# Reading the interface of a minibinder and a DUF2004 protein

A helical methionine, flanked by aromatic side chains and surrounded by glutamates, marks this site on a DUF2004 domain-containing protein.

Target sequence: MSDHADEVTRREHAARQAIKNGFDMEDEESGVAMFVAFHLEELAPDYWQARTGTPRPDPSAVLDVLELHGHWGEDDEMEYFDFTLPGGVTDYVISVHFDAKGKVAEISMES

Starting 66-residue minibinder: RRAAAFRPTLPDPNGEPLGTFRFSRDDPDLERDIDEYIRVAERLPPETREEALRFLEFFLRWIRRR

Computed backbone of the complex, before any changes:
């Protein structure tokens, strides 16, 4: 039985929930909101049409297309979970940092 | 949960990262950090520099809305 694989799965789910739970386009200090706003401005309407079914999706719909880019760092590579947009269209990620207790400590926009 | 931070890494044209930056509205050194980001970005190849400065412009518009 792989306890590591189970914990990676748990942390991915926790990270996705933390991203959605913290999402507030009115919060200018939110890295998630900044990521969404930047990419809605920068990526072509055709990108969004293909990924969300509309050329101008609601901001929350952007969160639904995020993909896990990878996980890395200490704690057996489970310290950071990075999410980004599909298609290789950006070098930016939403990075979720887990503390030593396995809880979400911080969410940021990174490159 | 901490306030959101943007942490861009500007690549060194010669293969090493030129700097990792942290931008937050509540950063007391924000103006200094922006100045350093611009200084480093101006030394990048034109395409890379344009992208870095375009994001900075977005960030400044983003935080000024409030």
């Amino acid at each position: 039985m792989s306890d590591h694989a189970d914990e990676v799965t748990r942390r991915e789910h926790a990270a996705r929930q933390a991203i959605k739970n913290g999402f507030d386009m009115e919060d200018e200090e939110s890295g998630v909101a900044m990521f969404v706003a930047f990419h809605l401005e920068e990526l072509a309407p055709d990108y969004w049409q293909a990924r969300t079914g509309t050329p101008r999706p609601d901001p929350s719909a952007v969160l639904d297309v995020l993909e896990l880019h990878g996980h890395w760092g200490e704690d057996d590579e489970m310290e950071y979970f990075d999410f980004t947009l599909p298609g290789g269209v950006t070098d930016y990620v939403i990075s979720v940092h887990f503390d030593a207790k396995g809880k979400v400590a911080e969410i940021s926009m990174e490159s | 949960r901490r306030a959101a931070a943007f942490r861009p890494t500007l690549p060194d044209p010669n293969g090493e990262p030129l700097g990792t930056f942290r931008f937050s509205r509540d950063d007391p050194d924000l103006e200094r950090d922006i100045d350093e980001y611009i200084r480093v970005a101006e030394r990048l190849p034109p395409e890379t520099r344009e992208e870095a400065l375009r994001f900075l412009e977005f960030f400044l518009r983003w935080i000024r809305r409030r």

All structures and outcomes here are model predictions, with no experiment behind them. Each trial edits the binder and is compared with the best design so far; only improvements carry forward.

## Trial 1

Q: Binder Pro8 grazes target Ser111, and binder Arg54 forms a salt bridge with target Glu42. What do P8S and R54W do?

A: They are predicted to be roughly harmless, and are not kept. The variant has no reliable placement, so contacts cannot explain this.

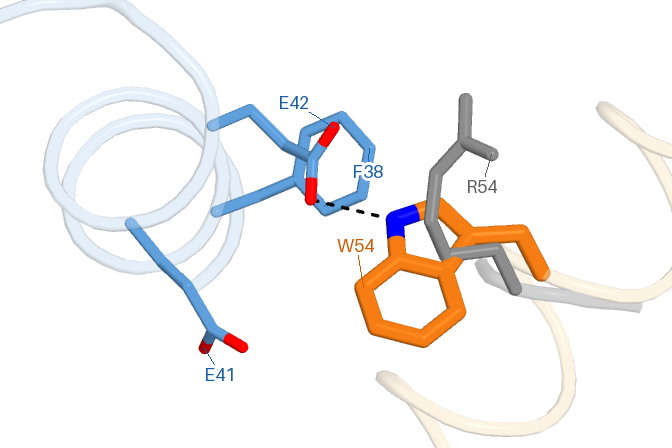
R54W, with the old side chain gray, the new one orange, and target Phe38, Glu41 and Glu42 blue. Only one of the repeated predictions is pictured each time, with dashes for its possible hydrogen bonds; the text goes by what most predictions agree on, which may be fewer bonds.

## Trial 2

Q: Binder Arg25 pairs with target Glu28 and bonds to Glu29, which binder Asp26 also approaches. What follows R25P and D26A?

A: The modelled interaction gets stronger, and both edits stay. Pro25 rests against both glutamates, while Ala26 only brushes Glu29. Relieving charge repulsion may outweigh the lost salt bridge.

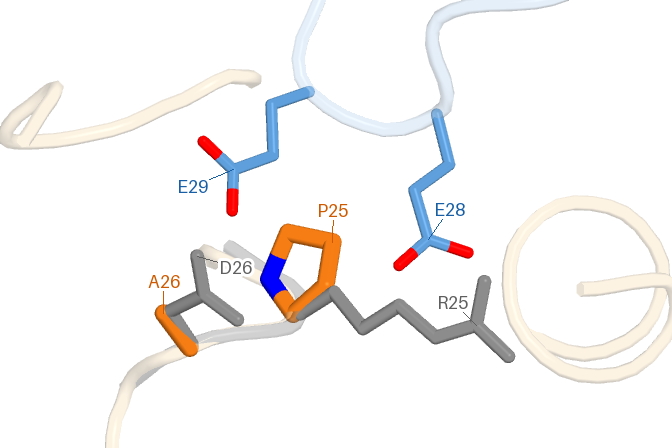
R25P and D26A beside target Glu28 and Glu29.

## Trial 3

Q: Binder Arg2 skims target Asp27 and Glu29; binder Phe58 covers target Ala37, Phe38 and Glu41. How do R2L and F58V fare?

A: The pair is predicted to be harmful. Placement is uncertain, but valine may be too small to replace the ring.

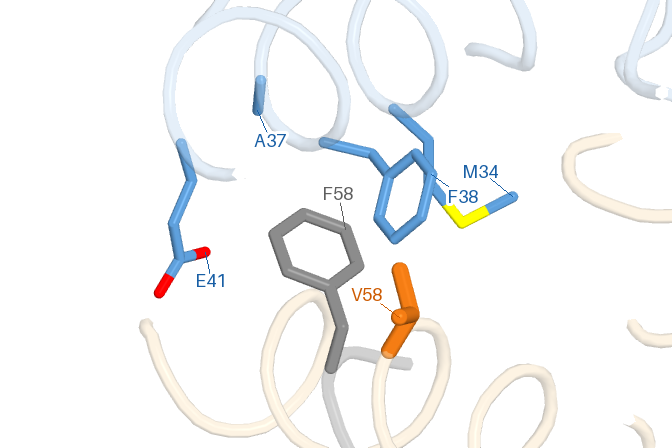
F58V with target Met34, Ala37, Phe38 and Glu41.

## Trial 4

Q: Binder Arg7 forms salt bridges with target Glu106 and Glu110; binder Phe59 touches target Met34. What about R7Y and F59N?

A: The modelled interaction weakens. No dependable pose emerges, though losing either positive charge or nonpolar packing could be responsible.

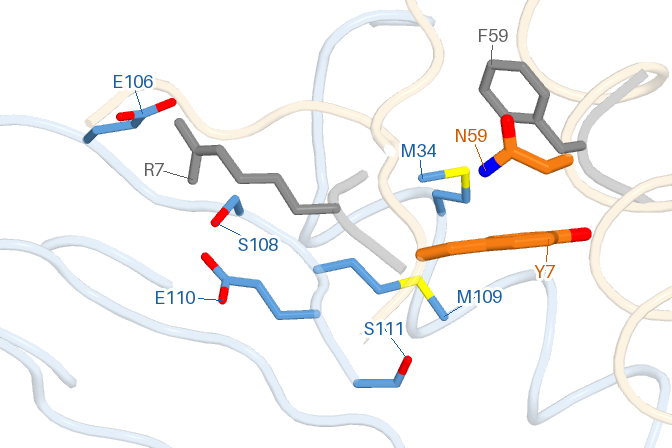
R7Y and F59N laid onto the earlier pose, near target Met34, Glu106 and Glu110.

## Trial 5

Q: Binder Ala3 grazes target Glu106, and binder Phe6 contacts target Met34, Tyr92 and Met109. What comes of A3N and F6P?

A: The modelled interaction gets much stronger, and both carry forward. Pro6 nestles against target Gly31, Met34 and Met109, and Asn3 bonds to the backbone of target Gly22. Binder Arg2 and Ala4 gain backbone hydrogen bonds, suggesting a better-seated loop.

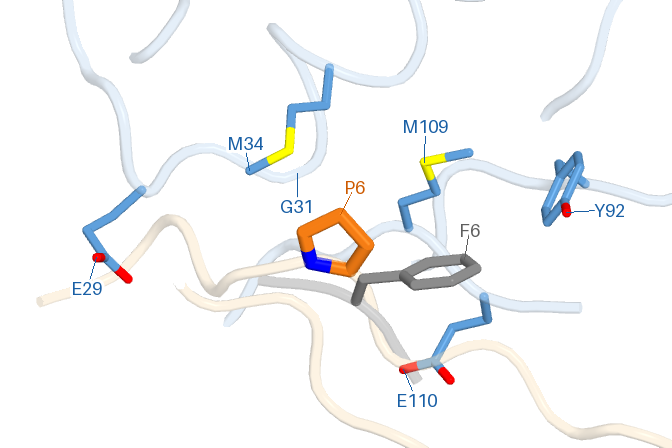
F6P among target Gly31, Met34, Tyr92 and Met109.

## Trial 6

Q: Binder Phe55 meets target Phe38, Tyr92 and Met109; binder Phe58 lies along the target helix around Ala37. What do F55W and F58D do?

A: They are predicted to be very harmful. The pose is unresolved, but aspartate may repel target Glu41, and tryptophan may crowd its site.

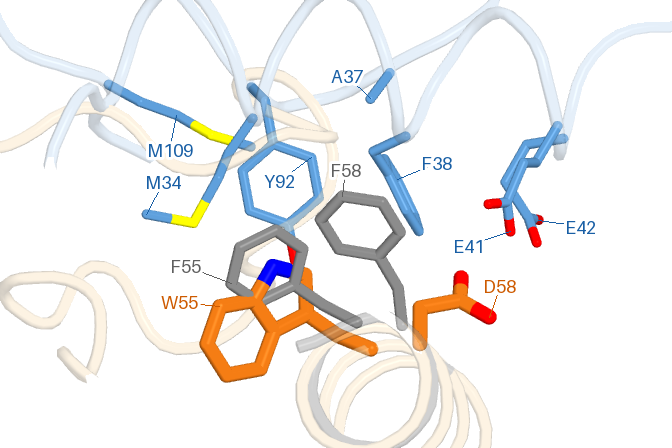
F55W and F58D laid onto the earlier pose, with target Phe38, Glu41 and Tyr92.

## Trial 7

Q: Binder Ala26 makes a backbone hydrogen bond with target Glu29, while binder Arg54 pairs with target Glu42. What follows A26E and R54K?

A: A much weaker modelled interaction results. Lys54 keeps the salt bridge, so repulsion between the new Glu26 and target Glu29 is the likelier cause.

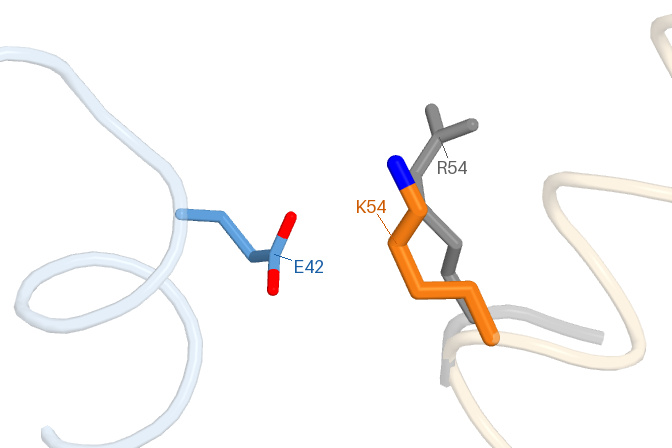
R54K beside target Glu42.

## Trial 8

Q: Binder Ala4 touches target Glu106, and binder Phe58 covers target Met34, Ala37, Phe38 and Glu41. How do A4E and F58Y fare?

A: The modelled interaction weakens greatly. Tyr58 retains the ring's contacts and bonds to the Ala37 backbone. Glu4 brings negative charge beside Glu106, a plausible culprit, although neither edit is isolated.

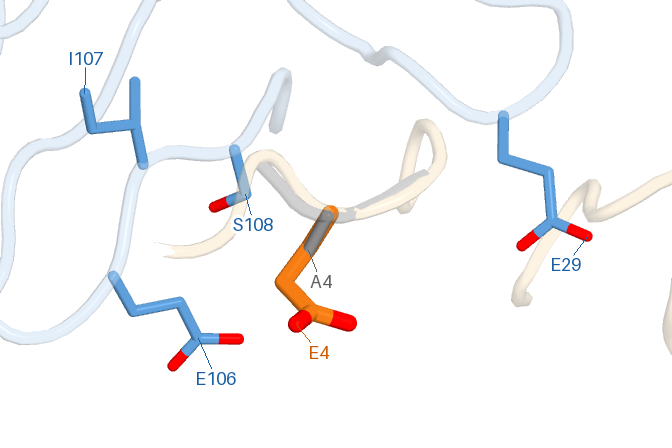
A4E near target Glu106, Ile107 and Ser108.

## Trial 9

Q: Binder Pro6 contacts target Gly31, Met34 and Met109; binder Pro25 contacts target Glu28 and Glu29. What about P6I and P25A?

A: Together they are predicted to be harmful. Ile6 reaches only Met34, and Ala25 still meets both glutamates. Binder residues 2 to 4 lose hydrogen bonds, suggesting that proline's rigid ring organizes this loop.

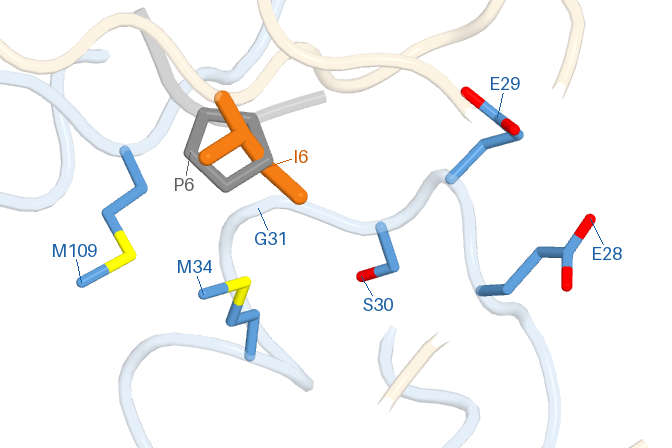
P6I with target Gly31, Met34 and Met109.

## Trial 10

Q: Binder Arg2 lies against target Val104 and Ile107, while binder Phe23 scarcely reaches target Met34. What do R2H and F23A do?

A: The modelled interaction gets much weaker. The binder shifts, leaving His2 grazing target Ser111 and Ala23 without steady contact. Phe23 may support the binder's own fold.

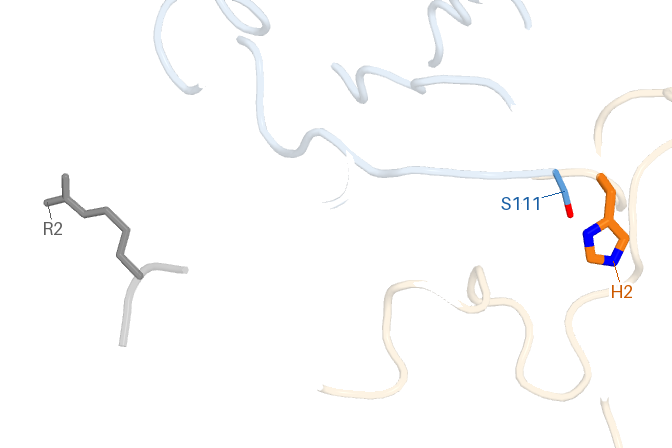
R2H near target Ser111, with the old binder laid onto the new pose.

## Trial 11

Q: Binder Arg2 adjoins target Val104 and Ile107; binder Trp62 covers target Glu28, Ala33, Met34 and Ala37. What follows R2V and W62L?

A: These edits are predicted to be highly harmful. Val2 touches target Ala105 and keeps the backbone bond to Ile107, but Leu62 reaches only Met34. Losing tryptophan's breadth and its hydrogen bond probably matters.

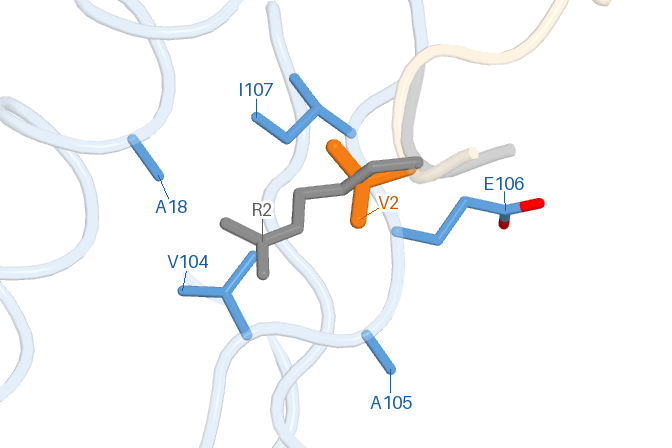
R2V beside target Val104, Ala105 and Ile107.

## Trial 12

Q: Binder Arg2 and Trp62 bond to the backbones of target Ile107 and Glu28, respectively. How do R2A and W62F fare?

A: The modelled interaction is far weaker. Phe62 touches the same residues as tryptophan but cannot donate its hydrogen bond; Ala2 keeps its backbone bond but loses packing. Either loss could contribute.

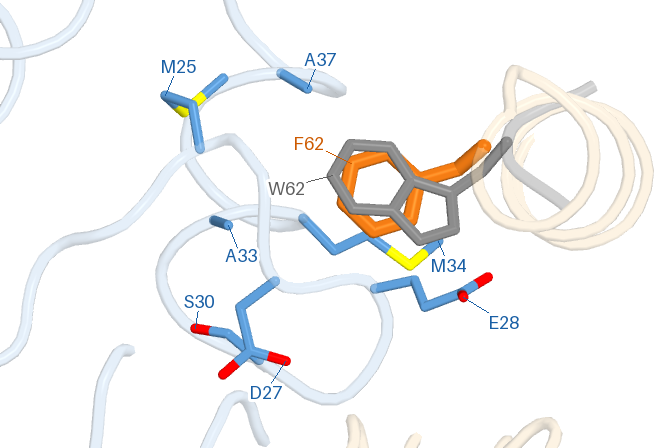
W62F with target Glu28, Ala33, Met34 and Ala37.

## Trial 13

Q: Binder Ala4 bonds to the backbones of target Gly31 and Ile107; binder Phe58 covers the patch around target Ala37. What about A4S and F58R?

A: The combination is predicted to be very harmful. No trustworthy pose results, but arginine plausibly suits this largely nonpolar patch poorly, despite nearby glutamates.

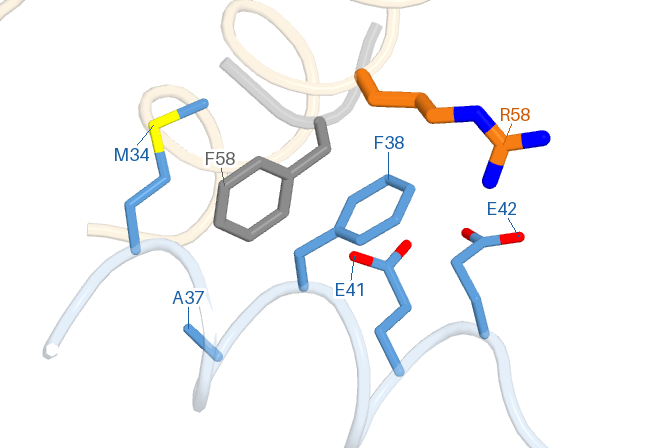
F58R with target Met34, Ala37, Phe38 and Glu41.

## Trial 14

Q: Binder Arg2 contacts target Val104 and Ile107; binder Pro8 skims target Tyr92, Met109 and Ser111. What comes of R2I and P8I?

A: They are predicted to be helpful, and both stay. Ile2 lies along target Ala105, Glu106 and Ile107, while Ile8 presses against Tyr92 and Ser111. Binder Arg7 loses its bonds to target Glu106 and Ser108 but gains a backbone bond to Ser111. Closer packing may explain the gain.

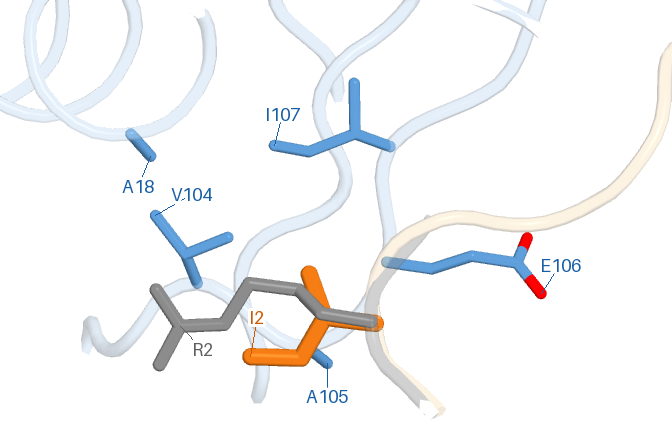
R2I alongside target Ala105, Glu106 and Ile107.

## Trial 15

Q: Binder Ile2 follows the target strand from Ala105 to Ile107, and binder Glu51 sits near target Asp91. What do I2R and E51K do?

A: The modelled interaction is about unchanged, and neither is kept. Arg2 touches target Val104, and Lys51 forms a salt bridge with Asp91. The effects may cancel, or both may be small.

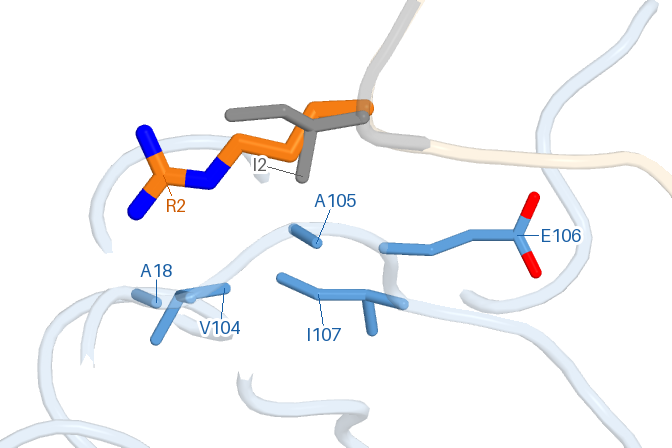
I2R near target Val104, Ala105 and Ile107.

## Trial 16

Q: Binder Pro6 meets target Gly31, Met34 and Met109; binder Ser24 hydrogen-bonds to target Glu29. What follows P6S and S24N?

A: The modelled interaction weakens sharply. Asn24 preserves that bond, though binder Ala26 loses its own, and Ser6 touches only Met109. Reduced packing and a looser loop are plausible causes.

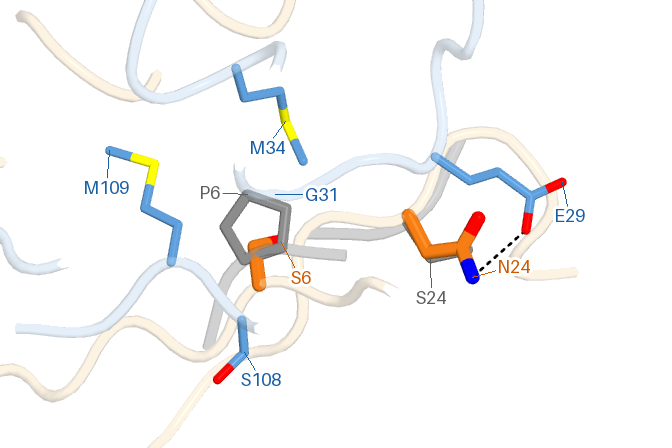
P6S and S24N with target Glu29, Gly31, Met34 and Met109.

## Trial 17

Q: Binder Pro6 rests on target Gly31, Met34 and Met109, and binder Pro25 on target Glu28 and Glu29. How do the reversions P6F and P25R fare?

A: They are predicted to be very harmful. Phe6 misses Gly31, and Arg25 regains its Glu28 salt bridge but gives up Glu29. The prolines probably fit these loops better.

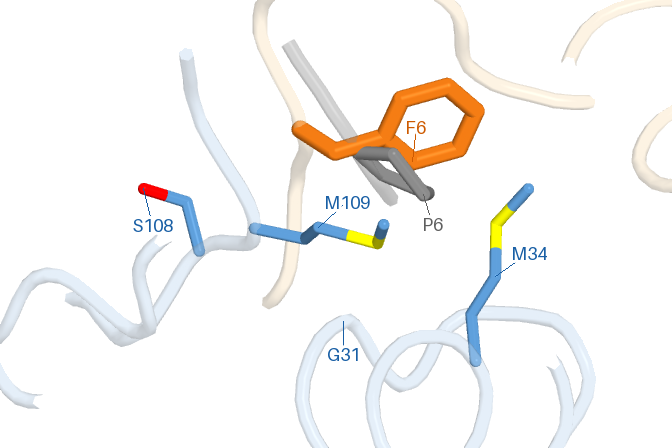
P6F beside target Gly31, Met34 and Met109.

## What this target wants

The best design overall comes from trial 14 and carries R2I, A3N, F6P, P8I, R25P and D26A. Its modelled interaction is much stronger than the starting design's.

Final sequence: RINAAPRITLPDPNGEPLGTFRFSPADPDLERDIDEYIRVAERLPPETREEALRFLEFFLRWIRRR

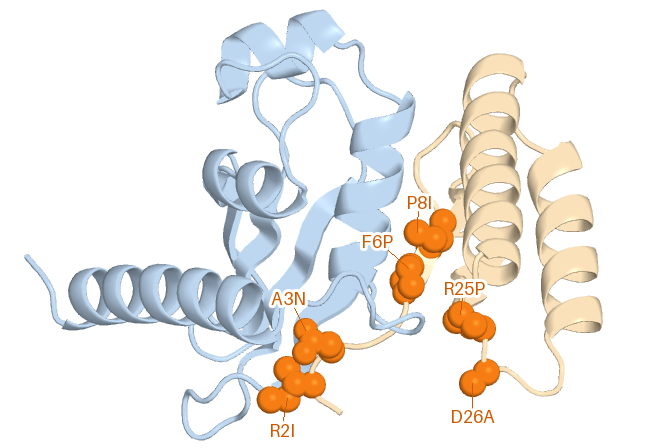
The final complex, with the target pale blue, the binder pale orange and changed side chains as orange spheres.

Because edits come in pairs, single-position preferences are inferences. The predictions favor an aromatic binder face of Phe55, Phe58, Phe59 and Trp62 over the target patch around Met34 and Phe38, with tryptophan also donating a hydrogen bond. They favor backbone pairing with target Ile107, Met109 and Ser111, supported by the binder's small Ala4, rigid Pro6 and nonpolar Ile2 and Ile8, with Arg7 retained.

At the acidic rim, binder Pro25 and Ala26 suit target Glu28 and Glu29, while binder arginines pair with target Glu41 and Glu42. The predictions favor avoiding negative charge at binder positions 4, 26 and 58, smaller side chains on the aromatic face, and replacement of Pro6.